Client: The target is the phage gp6-like head-tail connector protein from Bacillota.

Target sequence: MKISDVTIDDLKEYAHVYHNEDDKLFTSILAAGKSYIKGYTGLSIEKMDELEDITIVLFVLSNEMYDNRTFSVQDDKVNFVVKSILDMHSINLL

Starting nanobody, numbered sequentially along the chain: QVQLQESGGGLVQPGGSLRLSCAASGTDIKNSIMGWYRQAPGKERELVASILDYGKKLYAESVEGRFTISRDNVKNTLYLQMNSLKPEDTAMYYCRDLLRGSWGQGTQVTVSS

Computed backbone of the complex, before any changes:
Amino acid sequence: MKISDVTIDDLKEYAHVYHNEDDKLFTSILAAGKSYIKGYTGLSIEKMDELEDITIVLFVLSNEMYDNRTFSVQDDKVNFVVKSILDMHSINLL
Amino acid sequence: QVQLQESGGGLVQPGGSLRLSCAASGTDIKNSIMGWYRQAPGKERELVASILDYGKKLYAESVEGRFTISRDNVKNTLYLQMNSLKPEDTAMYYCRDLLRGSWGQGTQVTVSS
């Protein structure tokens, strides 16, 4: 699944949310998650669509943001899965 | 400690099928995010299939409809059913526990006539 093809319904399924009362929150979370990944990696959306494990990061980040009821993602809240995948694809060498 | 052991690779003709297995120990795969990666000569490792901790399956576009990821929670084993194999599927295939960052040693898949 390409990151561009992810919908809020996909995020809701991952979070076990079966109602529509938080759809605006999920819409904001989807945008924030993509923006975080793009900022972290320095990649274009087109390149991100070629990297299918980046889509896993979007699901994990979105579930963390939903569980915390926040629209923002900060580095101190990034879990091991997120960092491990993003570092594989980041254009920043460490 | 986590150990992942791949098996089931081999030589197969185009259009053929293989089933890869990944036996896990030191982790409970039903509560993890598991994936199959592949690396062709001269290329970077790429994810081909994953199964999330709640059971959602994700596929690379290049393998969707041909490959099926699954797990047997009793045997603690991850599978990749590979159908309609093409020469471009030739690679070393690796099992990964993404929550722990663990990799298997890999199993070679070669598709040639």

All structures and binding outcomes here are computed predictions, not measurements.

Does the binder mutant D53F gain or lose affinity compared with the starting design?

Consultant: It loses a great deal of predicted affinity. The binder's D53, in CDR2, hydrogen-bonds to target Y14. Phenylalanine cannot make that bond and needs more room, either of which may explain why the mutant has no reliable placement on the target. The starting sequence remains the working design.

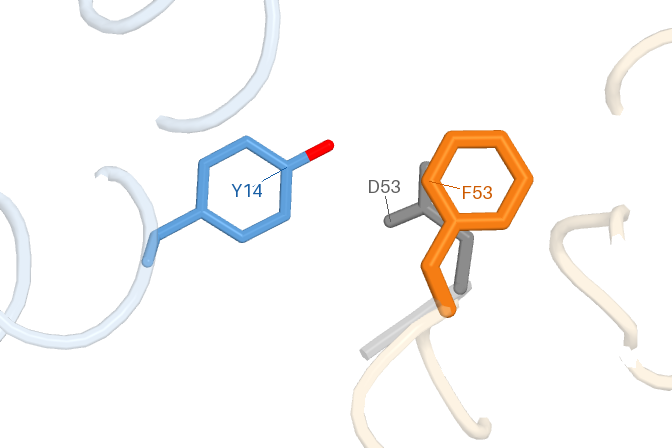
D53F is overlaid on the earlier pose near target Y14, with the old side chain gray, the new one orange and the target blue. Each close-up shows one of several predicted models, with close polar atoms joined by dashes; only those that persist from model to model count as bonds in the text.

Client: Evaluate R96L with L99D: better binder, worse or equivalent?

Consultant: A far worse binder, by prediction. In CDR3, R96 hydrogen-bonds to target S84 and L99 rests against target V81. The pair removes a hydrogen-bond donor and puts a carboxylate by a hydrophobic side chain. No convincing complex emerges, and either replacement could be responsible, so neither is kept.

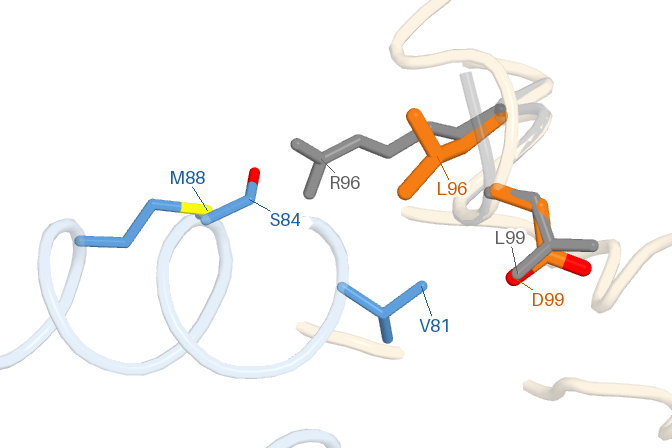
R96L and L99D are overlaid on the earlier pose beside target V81, S84 and M88.

Client: Will the target be bound less tightly after L52E?

Consultant: Yes, less tightly in the model. L52 in CDR2 sits against target Y14, I56 and F59, an aromatic and aliphatic patch. The mutant's pose is uncertain, but burying a charge there is probably costly. Leucine stays.

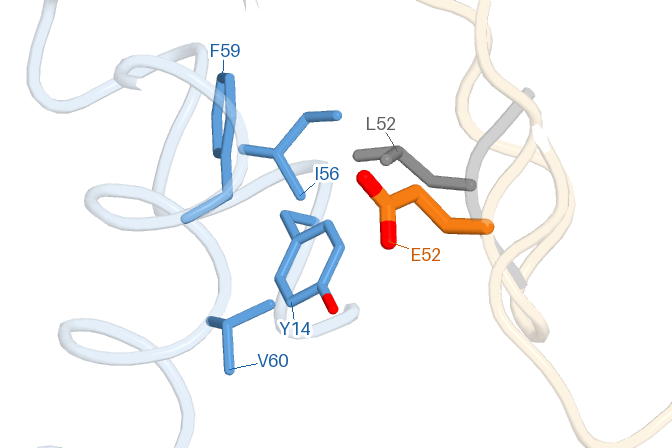
L52E is shown with target Y14, I56, F59 and V60.

Client: Does Y54D with L99K weaken binding?

Consultant: No, it strengthens predicted binding. In CDR2, Y54 lies against target E13, Y14 and H16, whereas the smaller aspartate touches only Y14. K99 retains leucine's contact with target V81, plausibly through its hydrocarbon stem, and binder L47 gains contact with target E52. These contacts do not clearly explain the improvement or single out either replacement. Both enter the working design.

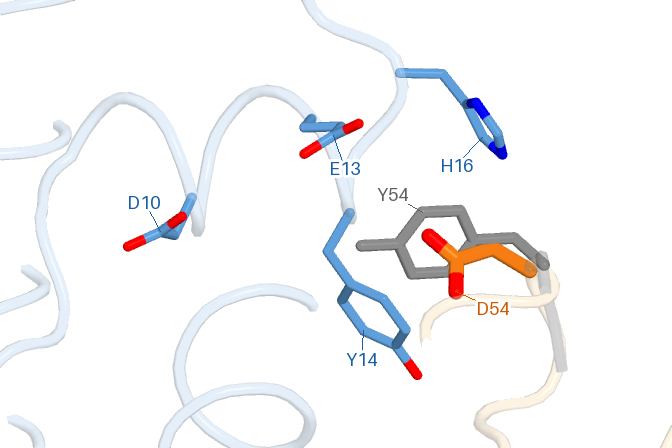
Y54D is shown with target D10, E13, Y14 and H16.

Client: Does L98K with K99R weaken or strengthen the binder's grip?

Consultant: It weakens the modelled grip severely. These CDR3 positions meet target I85 and V81 respectively, and the mutant finds no dependable pose. I suspect the new charge beside I85, since K99R is the milder chemical change, but the two are not separated. Both are dropped.

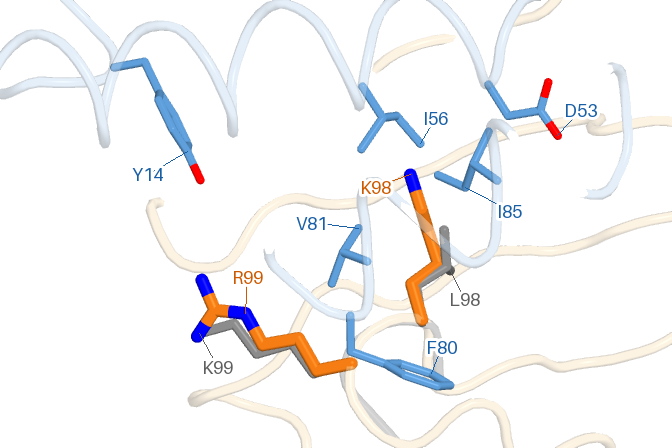
L98K and K99R are overlaid on the earlier pose among target Y14, D53, I56, F80, V81 and I85.

Client: Imagine the working design with only D54N and L58F changed. How would its affinity compare?

Consultant: Its expected affinity is lower. N54 touches target Y14 just as aspartate does. In CDR2, L58 contacts target M1 and F59, and phenylalanine adds T55 and I56. However, binder Y59 loses its backbone hydrogen bond to target M1. Perhaps the larger ring displaces the neighbouring backbone, costing more than the extra contacts return. The working design stands.

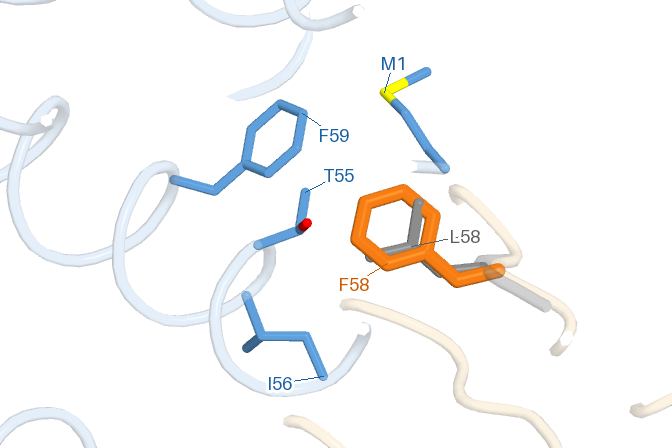
L58F is shown with target M1, T55, I56 and F59.

Client: Does the mutant with K56I and L58D gain or lose affinity?

Consultant: It is predicted to lose heavily. Both CDR2 residues lean on target F59, and L58 also reaches M1. With the replacements, the binder cannot be placed with confidence. Aspartate seems poorly suited to that nonpolar surface, though K56I may contribute. Neither carries forward.

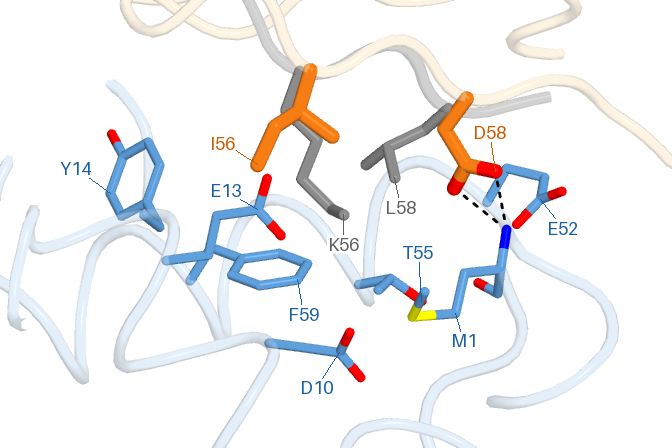
K56I and L58D are shown with target M1, D10, E13, Y14, E52, T55 and F59.

Client: How does D54K rate: better binder, worse or equivalent?

Consultant: A far better binder, as computed. Lysine keeps the contact with target Y14 and adds a hydrogen bond to target N63. Binder K56 also gains contact with target Y14, and binder L58 with target I56, although binder E61 comes near the like-charged target D5. Lysine's reach probably allows the new bond, and its positive charge may suit a region containing target D10 and E13. K54 joins the working design.

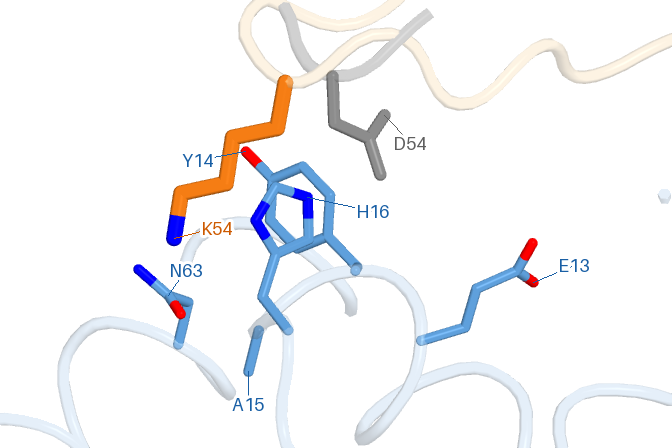
D54K is shown with target E13, Y14, A15, H16 and N63.

Client: Will the target be held less tightly after I33R, D53Y, Y59E and L98R together?

Consultant: Yes, far less tightly, according to the prediction. I33 in CDR1 and L98 cover target V81 and I85, while binder D53 bonds to target Y14 and binder Y59 pairs with the backbone of target M1. The mutant has no trustworthy pose. Two arginines at hydrophobic contacts and the missing carboxylate at 53 are all plausible causes, and the whole set is discarded.

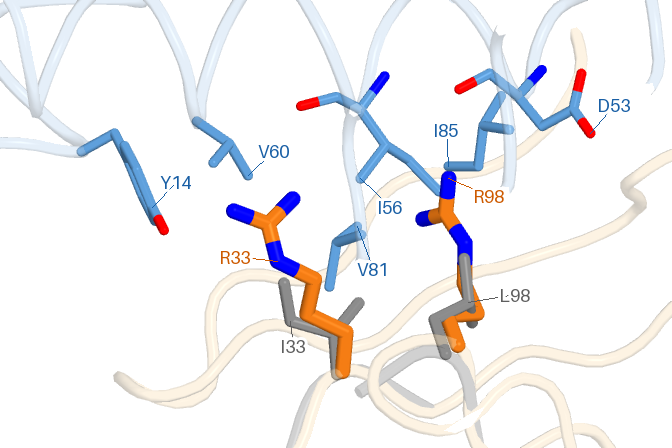
I33R and L98R are overlaid on the earlier pose among target Y14, D53, I56, V60, V81 and I85.

Client: Does L58N weaken binding?

Consultant: Yes, predicted binding falls sharply. L58 now nestles against target M1, I56 and F59, and with asparagine the binding arrangement is unresolved. The two side chains are broadly similar in size, which suggests that this position needs hydrophobic character. Leucine is retained.

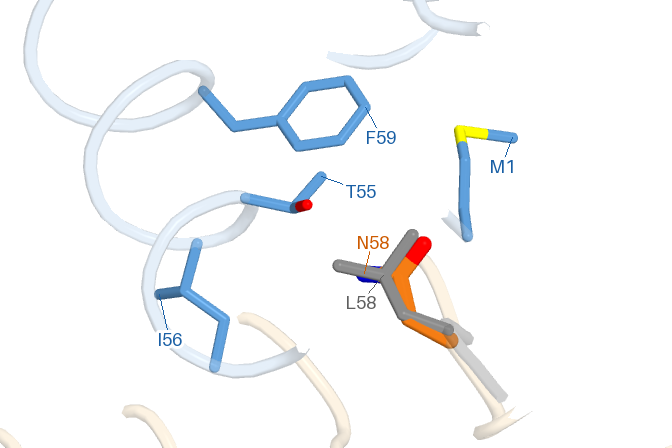
L58N is shown with target M1, T55, I56 and F59.

Client: Do S50G, L52R, D53E and L58F together weaken or strengthen the grip?

Consultant: They greatly weaken the computed grip. In the working design, S50 grazes target I56, L52 meets target Y14 and F59, D53 bonds to that same Y14, and L58 covers target M1, I56 and F59. No clear pose survives these CDR2 replacements, and none is kept. Arginine at 52 is a suspect, given that glutamate also fares poorly there, but it is not isolated.

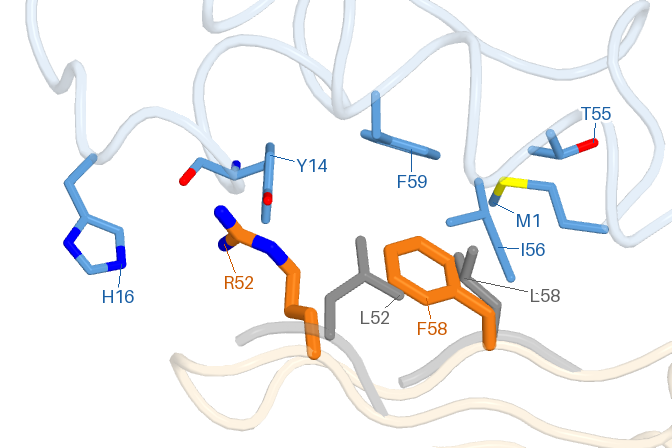
L52R and L58F are overlaid on the earlier pose among target M1, Y14, H16, T55, I56 and F59.

Client: Suppose the binder differs from the working design only by D53E and K56M. How would affinity compare?

Consultant: Predicted affinity is roughly unchanged. Binder E53 only brushes target Y14, without the hydrogen bond. M56 gives up lysine's salt bridges to target D10 and E13, but lies against E13, Y14 and F59. Those polar interactions may be dispensable, or methionine's packing may offset their loss. The working design keeps D53 and K56.

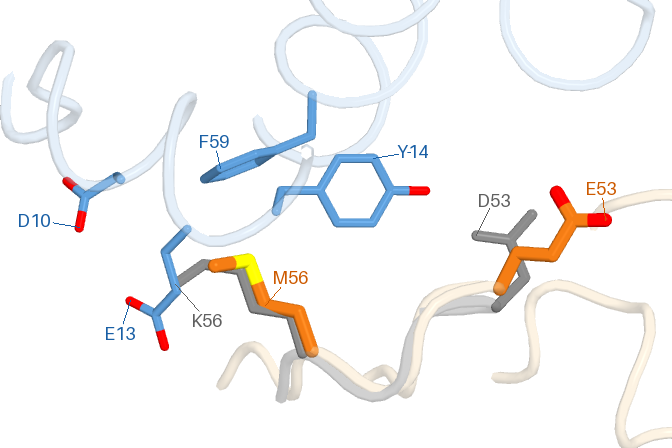
D53E and K56M are shown with target D10, E13, Y14 and F59.

Client: Is affinity gained or lost with S50G, L58F, Y59H and G101F?

Consultant: Much of the modelled affinity is lost. G50 gives up serine's light touch on target I56. H59 only skims target M1 and E52, lacking the backbone bond to M1, and binder K56 loses its salt bridge to target D10. Meanwhile F58 adds target T55, and F101 in CDR3 settles against target F80 and S84, where glycine hardly reaches F80. Again L58F accompanies loss of that backbone bond, although here Y59H could also be the cause. Nothing is carried forward.

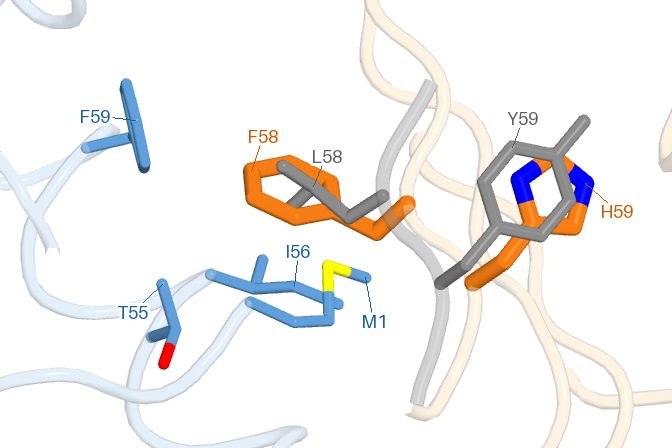
L58F and Y59H are shown with target M1, T55, I56 and F59.

Client: Evaluate L58Y alone: better, worse or equivalent?

Consultant: Far worse in the prediction. Leucine fits against target M1, I56 and F59, whereas tyrosine yields no credible complex. Together with the asparagine result, this suggests a site sensitive to both size and polarity. L58 stays.

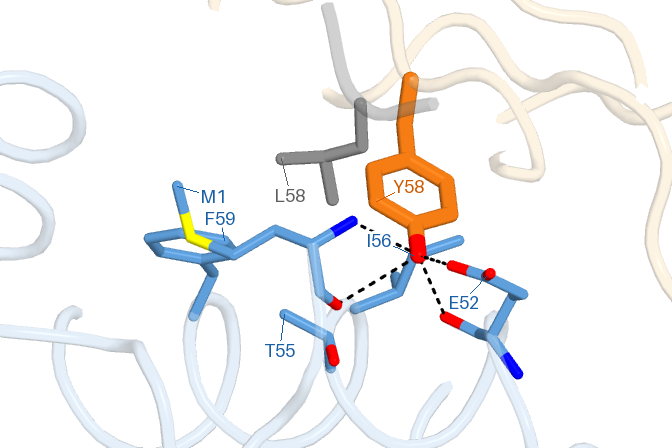
L58Y is shown with target M1, E52, T55, I56 and F59.

Client: Will binding be less tight after I29V, N31D, S50V and R100D?

Consultant: No, it is predicted to be tighter. V50 packs against target I56, which serine only grazes. Binder L98 also gains I56, while binder L58 loses target M1. Positions 29 and 31 in CDR1 make no lasting contact before or after, and position 100 in CDR3 stays at the fringe of target F80. Better hydrophobic cover of I56 is a reasonable explanation, but no single replacement can take the credit. All four enter the working design.

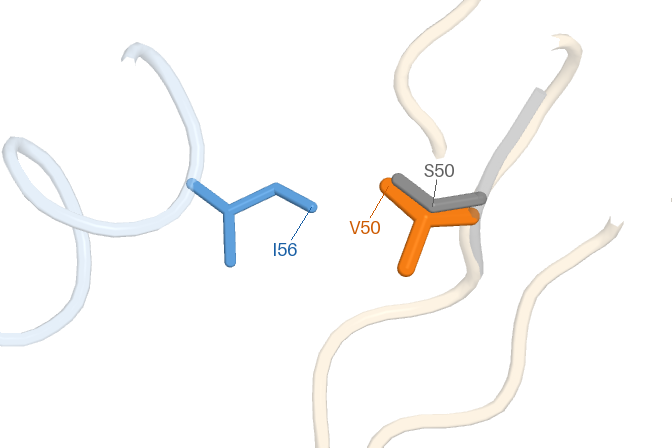
S50V is shown with target I56.

Client: Does V50N with K99S weaken binding?

Consultant: Yes, in the model it does. N50 still contacts target I56, but presents a polar amide to a hydrocarbon side chain. S99 only brushes target F80 and V81, whereas lysine lies against V81. Poorer nonpolar packing at either site could account for the decline, so V50 and K99 remain.

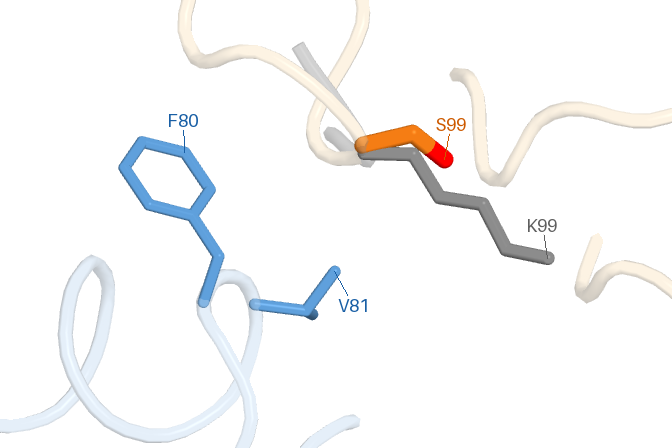
K99S is shown with target F80 and V81.

Client: Does Y59T weaken or strengthen the grip?

Consultant: Neither, the expected grip is essentially unchanged. Threonine preserves tyrosine's hydrogen bond to target M1. That bond joins the two backbones, which probably explains why this side-chain change matters so little. The working design keeps Y59.

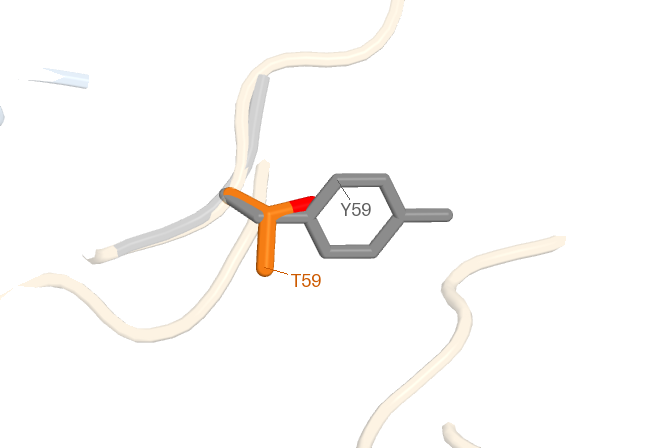
Y59T is shown with no target residue close enough to be drawn.

Client: Which design is best overall?

Consultant: The one carrying I29V, N31D, S50V, Y54K, L99K and R100D relative to the start. It is predicted to bind far better than the starting nanobody, and its interface is modelled with confidence.

Final sequence: QVQLQESGGGLVQPGGSLRLSCAASGTDVKDSIMGWYRQAPGKERELVAVILDKGKKLYAESVEGRFTISRDNVKNTLYLQMNSLKPEDTAMYYCRDLKDGSWGQGTQVTVSS

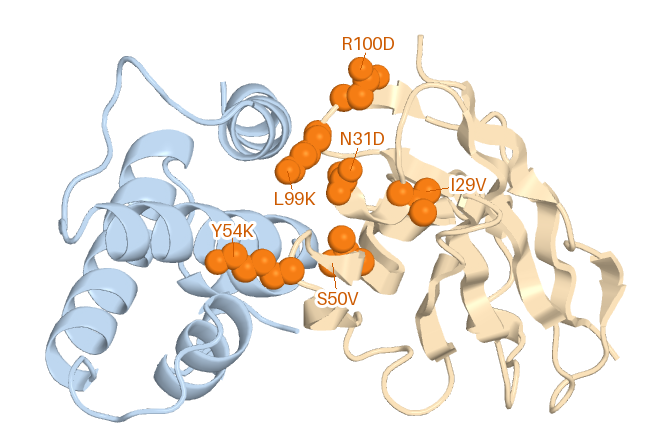
The whole final complex has the target in pale blue, the binder in pale orange and the side chains that differ from the start as orange spheres.

Client: What does this target want from a binder?

Consultant: The predictions favor aliphatic side chains over its hydrophobic surface. Binder V50, L52 and L58 cover the patch formed by target Y14, I56 and F59, while binder I33 meets V81 and L98 spans I56 and I85. At 99, a side chain long enough to reach target V81, such as lysine or leucine, seems suitable.

Around these, the clearest single gain is lysine at 54, reaching target N63. Binder D53 bonds to target Y14 and K56 pairs with target D10 and E13, though glutamate and methionine together serve about as well. Position 59 supplies a backbone bond to target M1 as either tyrosine or threonine. Binder Y37, E61 and R96 add polar links to target D53, K2 and S84 respectively, but their individual worth is untested.

The predictions argue against charge at 52, polar or aromatic side chains at 58, and an aromatic ring at 53. Positive charge at 98 also looks unfavorable, although that evidence comes only from combined replacements.